# Recognizing a mixed polar and nonpolar surface on PilT

A surface that mixes nonpolar side chains with charges poses a double problem: a binder must shield the former from water while leaving the latter solvated or paired. The site considered here, on the twitching motility protein PilT from Rickettsiales, was of this kind, with methionine, leucine and aromatic rings lying among carboxylates, amides and lysine.

The target sequence, possibly a single domain of the protein: MKAVFDTNILIDYLSGNLLTYKELKLYKNPQISIITKMEILVGASKDNQEMIREFLDNFTIINLNEEIAEVTVGIRKEHKIKLPDAIIWATAKYSNSLLITRNTKDFPAQAPDIKIPYNI

The starting design, a helical minibinder of 63 residues: NKLKMYKELKKRVEKILKNNGGTVTYKEYERLKKQALIIQKGGPPDIGQKVLLIFFDAKRKVQ

The predicted pose of the binder on its target:
């Protein structure tokens, strides 16, 4: 099964949460949305940019396209979810992948394509 | 292998901090960064995380 990792999982990894690398090891080709790459880099200091970019290059980065945009619109209409989160979930759907996230507030945790890997 | 490279990086950081009384020079930081980037490229998630954490710790101690 393929997986798209939400931004909060990558933040956990960068913060040293030991449960995160165990989840990452379950997937041969871990994926992220271009939105997640942008969110991580916006939060990174200038001095950390190069190291964080190298870390992000270990993921398959999925760019926004017209098909993802159309799926995003459908998600927004159905689930009052903020646009960045809707794009990330749409990216997982486009890629036929699970969405791996800790965000139980915004994502319906019972959706069959959403996985909550651990609680902090 | 990447584990051996990480262990060498860790020992280098520890030696630098001991020799400098808890700080890292800019020149030393640039050498550590180069080593860390090599390990980070395509490394297993557990080793990659260890490298990031030790590198960030060293960076905070640059003078």
């Amino acid at each position: 099964m393929k997986a798209v990792f939400d931004t909060n999982i990558l933040i956990d990894y960068l913060s040293g949460n030991l449960l995160t690398y165990k989840e990452l090891k379950l997937y041969k080709n871990p994926q992220i949305s271009i939105i997640t790459k942008m969110e991580i880099l916006v939060g990174a200091s200038k001095d950390n940019q190069e190291m964080i970019r190298e870390f992000l290059d270990n993921f398959t980065i999925i760019n926004l396209n017209e098909e993802i945009a159309e799926v995003t619109v459908g998600i927004r209409k159905e689930h009052k979810i903020k646009l960045p989160d809707a794009i990330i979930w749409a990216t997982a759907k486009y890629s036929n992948s699970l969405l791996i996230t800790r965000n139980t507030k915004d994502f319906p945790a019972q959706a069959p394509d959403i996985k909550i890997p651990y609680n902090i | 292998n990447k584990l051996k490279m990480y262990k060498e990086l860790k020992k280098r950081v520890e030696k630098i901090l001991k020799n400098n009384g808890g700080t890292v020079t800019y020149k030393e930081y640039e050498r550590l960064k180069k080593q860390a980037l090599i390990i980070q490229k395509g490394g297993p998630p557990d080793i990659g995380q260890k490298v990031l954490l030790i590198f960030f710790d060293a960076k905070r101690k640059v003078q």

All structures were computed, and every verdict on binding came from a prediction rather than a measurement. Each candidate was made from, and compared with, the best design so far, called the template.

## Helices 2 and 3 near target D47 and N48

The first candidate carried Y26R in binder helix 2 and was predicted to bind more tightly. The tyrosine had made no steady contact with the target, whereas the arginine just grazed target D47; elsewhere, binder K59 lost its packing against target N48. Attraction between opposite charges may have helped, although so faint a contact was a thin explanation. This candidate became the template.

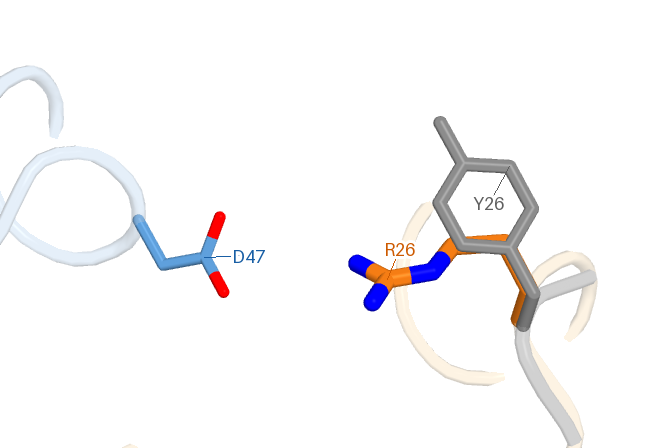
Y26R beside target D47, with the old side chain in gray, the new one in orange and the target residue in blue. Here and below, any dashes link polar atoms that lie close in one sampled model; only those that persist from model to model count as bonds in the text.

F56A, in helix 3, was predicted to be very harmful. The phenyl ring had rested against target N48, and with only a methyl group in its place the binder could not be positioned reliably. The bulk of the ring probably supplied a close fit that alanine could not, and F56 was kept.

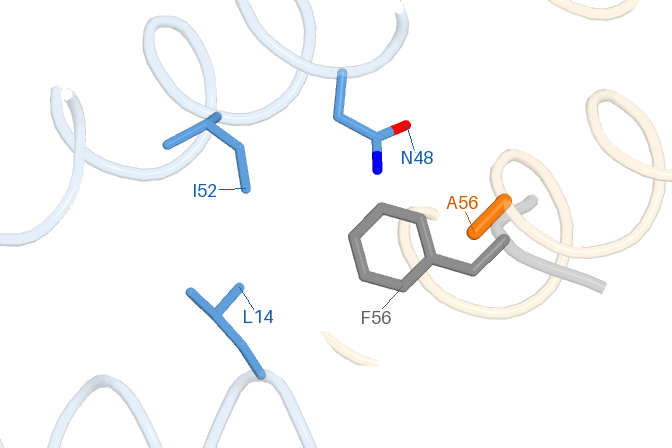
F56A with target L14, N48 and I52.

## The connecting loop and its flanking helices

A candidate combining Q40L in helix 2 with P45K and Q49S in helix 3 was predicted to bind far more weakly. In the template, Q40 lay against target M51, E54 and F55 and hydrogen-bonded to N58. Binder P45 packed against target Y21, L24 and K25, while Q49 hydrogen-bonded to the backbone of target Y13 and N17. No dependable complex emerged, and the loss could not be assigned to any one mutation.

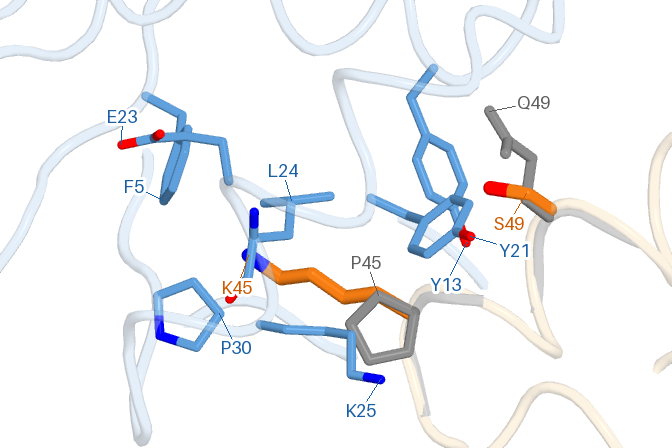
Q49S and P45K overlaid on the template's pose, with target residues including Y13, Y21, L24 and K25.

In the loop between these helices, K41F was predicted to do great harm. The lysine had lain along target E54, and the mutant found no convincing binding mode. An aromatic ring was presumably a poor neighbor for a carboxylate that had previously had a positive charge nearby.

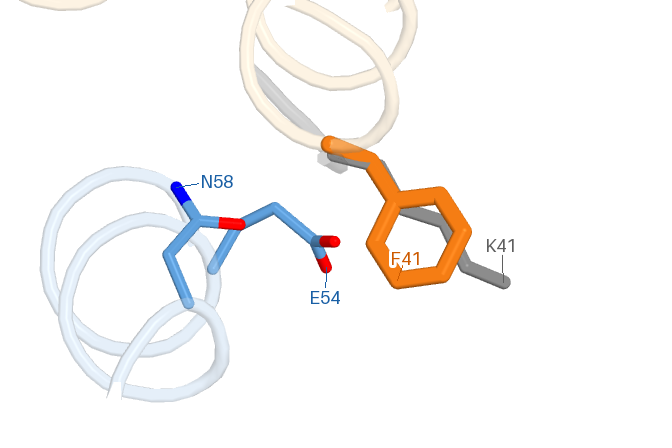
K41F placed on the template's pose, near target E54 and N58.

With Q49L alone, predicted binding was much weaker. The glutamine had packed against target Y13 and G16 besides bonding to the backbone of Y13 and N17. Leucine offered similar bulk but no side-chain hydrogen bonds, and the binder's placement became uncertain, which suggested that the amide itself mattered.

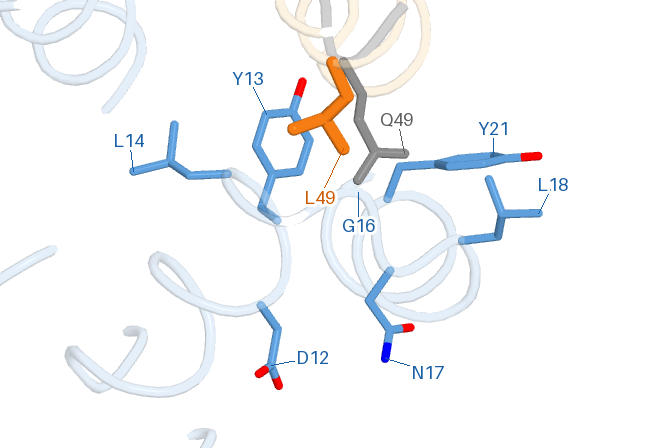
Q49L superimposed on the template's pose, among target residues including Y13, G16 and N17.

The helix 2 mutation L37K was predicted to be strongly harmful. Like the leucine, the lysine packed against target E50, M51 and E54. It also added a salt bridge to E50, and binder K59 gained one to target D47, so the contacts did not explain the loss. Possibly the cost of drawing a charge out of water beside target M51 outweighed the new ion pairs.

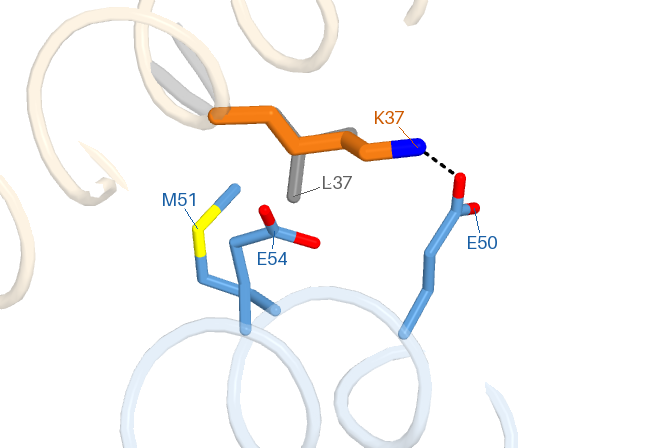
L37K with target E50, M51 and E54.

One turn earlier in that helix, K33R gave a candidate predicted to bind far more weakly. Arginine preserved the salt bridge to target E50 but not the lysine's packing against it, and binder Q40 and G42 lost their backbone hydrogen bonds to target N58. The larger guanidinium group may have shifted the helix enough to disturb its far end.

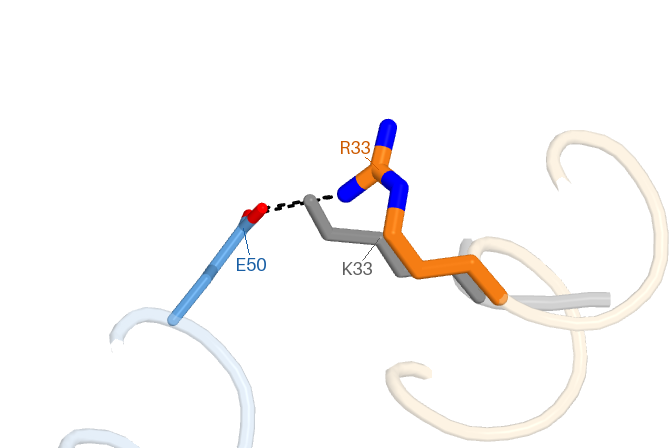
K33R next to target E50.

G42T, in the loop, was predicted to be highly harmful. The glycine had formed a backbone hydrogen bond with target N58, and the threonine variant had no well-defined position on the target. A branched side chain may have crowded the turn or excluded a backbone conformation open to glycine.

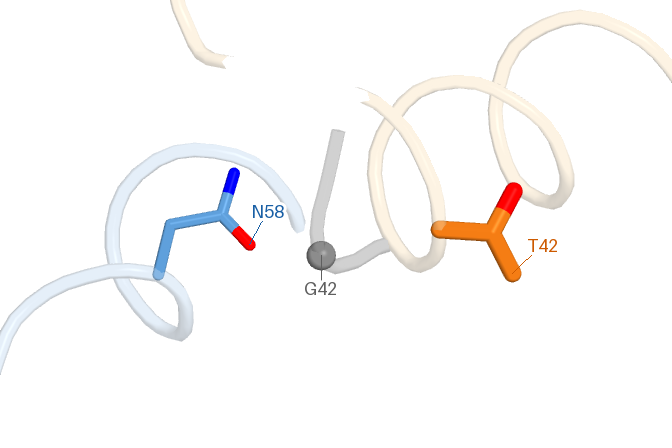
G42T set on the template's pose, beside target N58.

Together, L17K in helix 1 and D46S and Q49P in helix 3 were predicted to weaken binding greatly. Binder L17 had no steady target contact, but D46 had packed against target Y21 and formed a salt bridge with K25. Serine removed that charge, while proline removed the Q49 amide and could have distorted the helix. The modelled complex was unreliable, and these effects could not be separated.

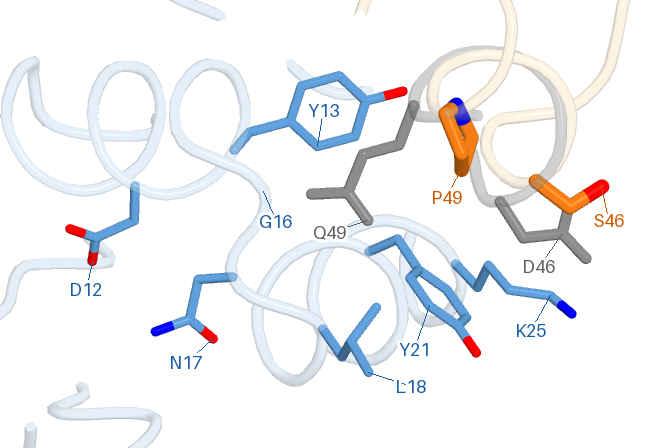
Q49P and D46S overlaid on the template's pose, with target residues including Y13, N17, Y21 and K25.

The Q49R candidate was predicted to bind much more weakly. Where glutamine had fitted against the backbone of target Y13 and N17, arginine yielded no trustworthy arrangement. The ability to donate hydrogen bonds was apparently insufficient without the length and neutrality of glutamine.

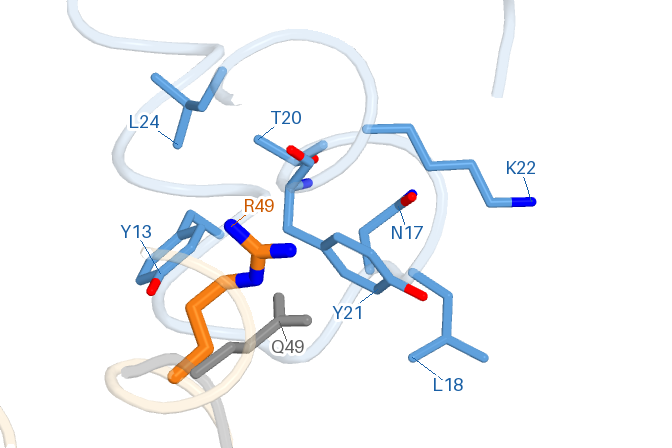
Q49R placed on the template's pose, near target residues including Y13, N17, L18 and Y21.

## The surface around target M51

For K33H in helix 2, the predicted effect was severely harmful. The lysine had both packed against and paired with target E50, whereas the shorter, mostly neutral histidine left the binding mode unresolved. Taken with K33R, this suggested that the position needed both the charge and the slender shape of lysine.

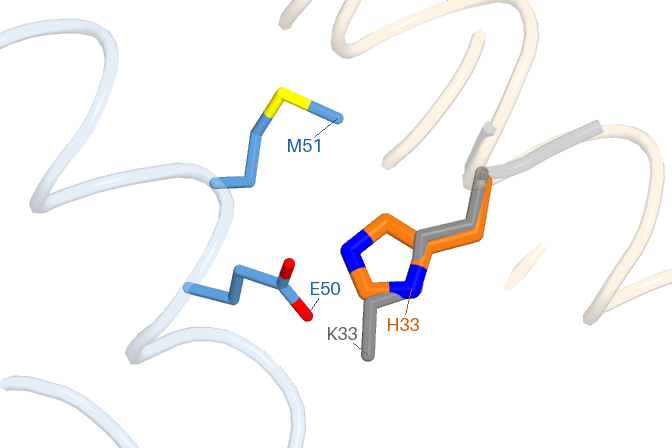
K33H with target E50 and M51.

The binder mutation F55V, in helix 3, was predicted to weaken binding sharply. Its ring had covered target M51, and no credible complex was obtained with valine. The short, β-branched side chain probably fell short of the methionine and may also have suited the helix less well.

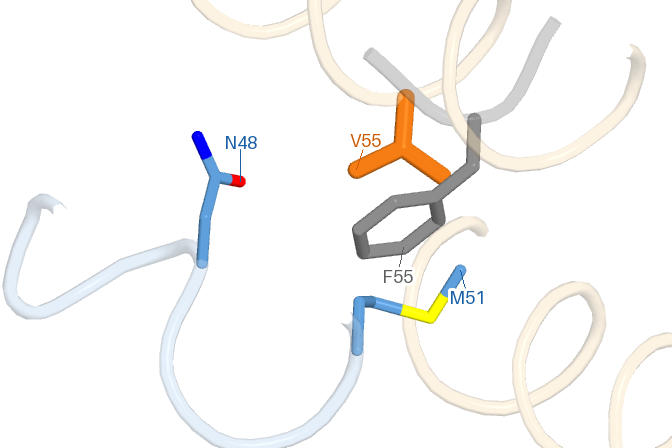
Binder F55V with target N48 and M51.

Farther along helix 3, K59L was predicted to be very harmful. The lysine had leaned on target D47, and the leucine variant could not be placed with confidence. Although the template showed no salt bridge there, a positive charge plausibly complemented this acidic spot better than a hydrocarbon did.

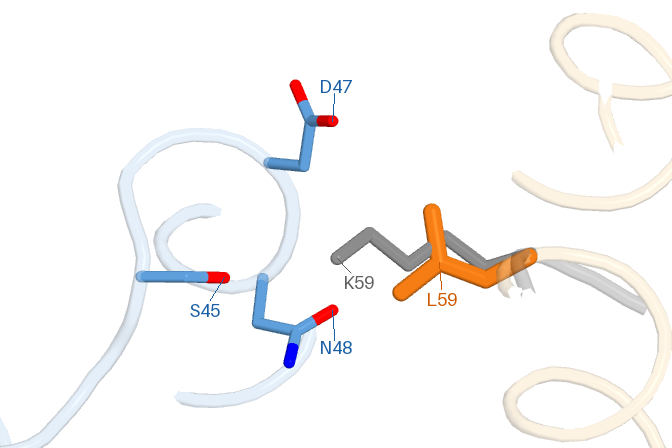
K59L superimposed on the template's pose, near target S45, D47 and N48.

## The stretch between target Y13 and N58

Combining Q40L in helix 2 with D46S and L52F in helix 3 produced far weaker predicted binding. Binder L52 had nestled among target Y13, M51 and F55, where a phenyl ring may have been too large. The other mutations removed the amide facing target N58 and the carboxylate paired with target K25. The complex was poorly defined, and any of the three could have been responsible.

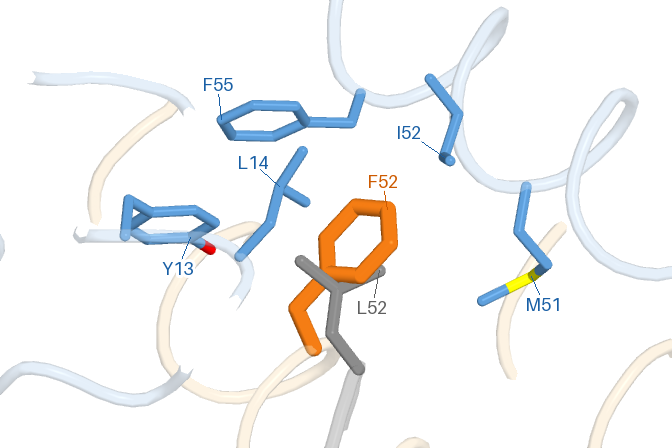
L52F among target Y13, L14, M51, I52 and F55.

Q40D on its own was predicted to be markedly harmful. The glutamine had spanned target M51, E54 and F55, and with aspartate the binder had no settled position. A likely cause was a negative charge brought close to both nonpolar side chains and the carboxylate of target E54.

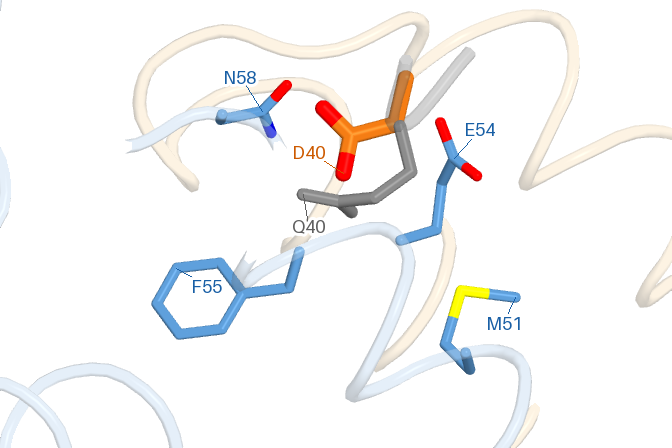
Q40D set on the template's pose, with target M51, E54, F55 and N58.

The candidate bearing G43S in the loop and G48H and Q49L in helix 3 was predicted to bind far more weakly. Binder G43 and G48 had only brushed target N58 and Y13, respectively, and the mutant gave no reliable complex. Since Q49L alone had carried a large predicted penalty, little could be learned about the glycines. The template still held only Y26R.

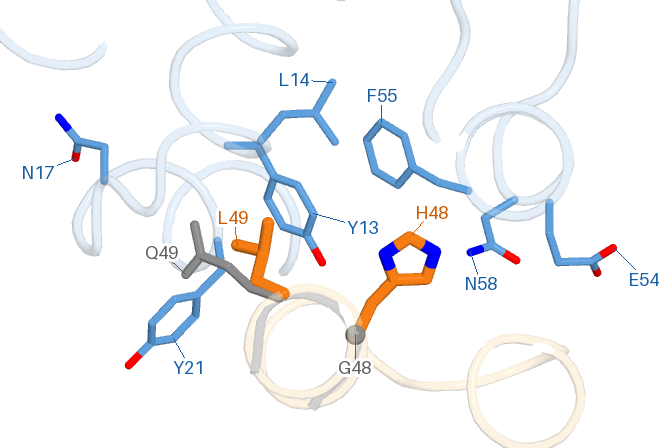
Q49L and G48H overlaid on the template's pose, with target residues including Y13, N17, F55 and N58.

Q40I, at the end of helix 2, was predicted to be helpful. Isoleucine retained the packing against target E54 and F55 and the backbone hydrogen bond to N58, while giving up the side-chain bond to N58 and the contact with M51. The amide was thus dispensable here, and a compact nonpolar group may have been cheaper to bury against target F55. Leucine had appeared at this position only alongside other mutations, so its own effect remained unknown. Q40I joined Y26R in the template.

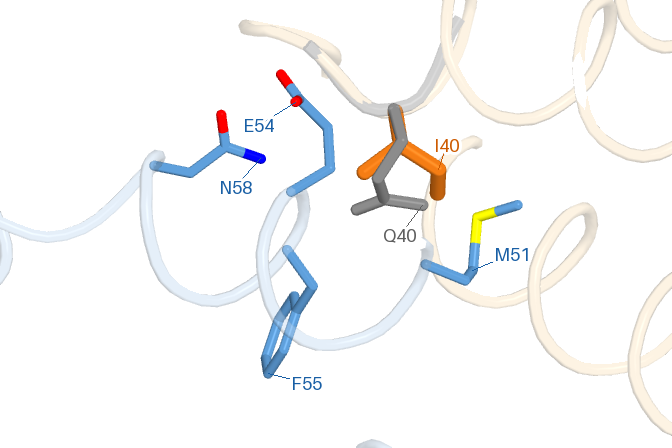
Q40I with target M51, E54, F55 and N58.

## The target helix from D47 to E54

A candidate with E30K in helix 2, F55M in helix 3 and V62I near the C terminus was predicted to bind more tightly. Binder positions 30 and 62 made no steady target contact before or after, and M55 lay against target M51 as the ring had, apparently offering the reach that valine lacked. Binder Y29 gained packing against target D47, and binder K33 and I40 against target M51. Meanwhile, binder A36 lost contact with target M51, and L52 with target Y13. No single mutation could be credited, and all three were carried forward.

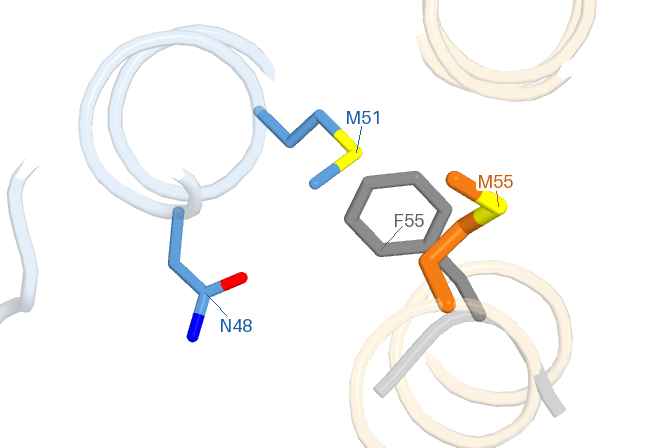
Binder F55M with target N48 and M51.

The loop mutation K41R was predicted to be helpful. In this template the lysine only skimmed target E54 and N58, whereas arginine packed against E54 and formed a salt bridge with it. Binder D46 also regained its salt bridge to target K25. Together with K41F, the result suggested a preference for a positive group able to reach the carboxylate, and R41 was retained.

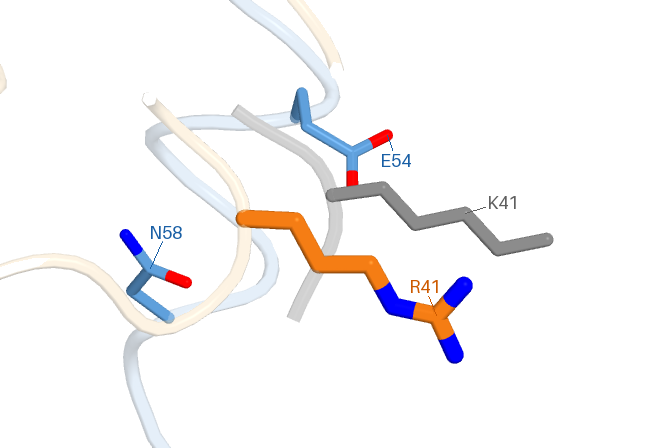
K41R with target E54 and N58.

## The interface as a whole

The best design carried Y26R, E30K, Q40I, K41R, F55M and V62I. It was predicted to bind far more tightly than the starting design, and its interface was modelled with confidence.

Its sequence: NKLKMYKELKKRVEKILKNNGGTVTRKEYKRLKKQALIIIRGGPPDIGQKVLLIMFDAKRKIQ

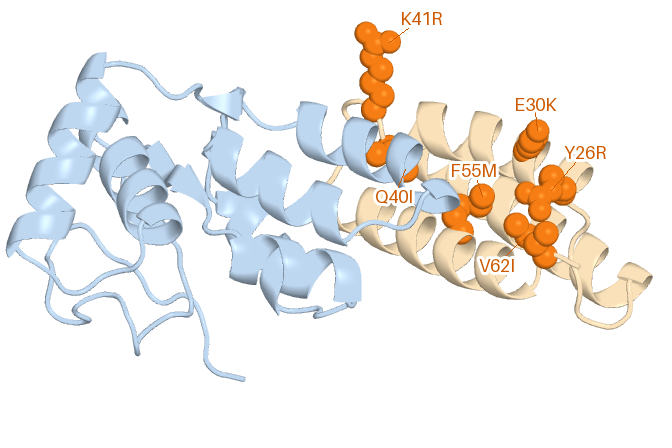
The whole final complex, with the target in pale blue, the binder in pale orange and the side chains that differ from the start as orange spheres.

The predictions favored a nonpolar center over target M51 and F55, supplied by binder L37, I40, L52 and M55, with the large ring of F56 against target L14, N48 and I52. Along the neighboring acidic residues they favored particular positive side chains: lysine at binder position 33 for target E50, arginine at 41 for E54, and lysine at 59 for D47, with arginine also preferred at the peripheral position 26. At the other end of the site, the favored design kept glutamine at 49 for the backbone of target Y13 and N17, and glycine at 42 beside target N58. It also kept P45 and D46 against target Y21 and K25, although neither was varied alone.

The changes to avoid, according to the predictions, were lysine at binder position 37 or aspartate at 40, small side chains at 55 or 56, nonpolar replacements at 41 or 59, and a branched residue at 42. Substitutes for K33 and Q49 were also disfavored, even those that preserved a positive charge or the ability to form hydrogen bonds.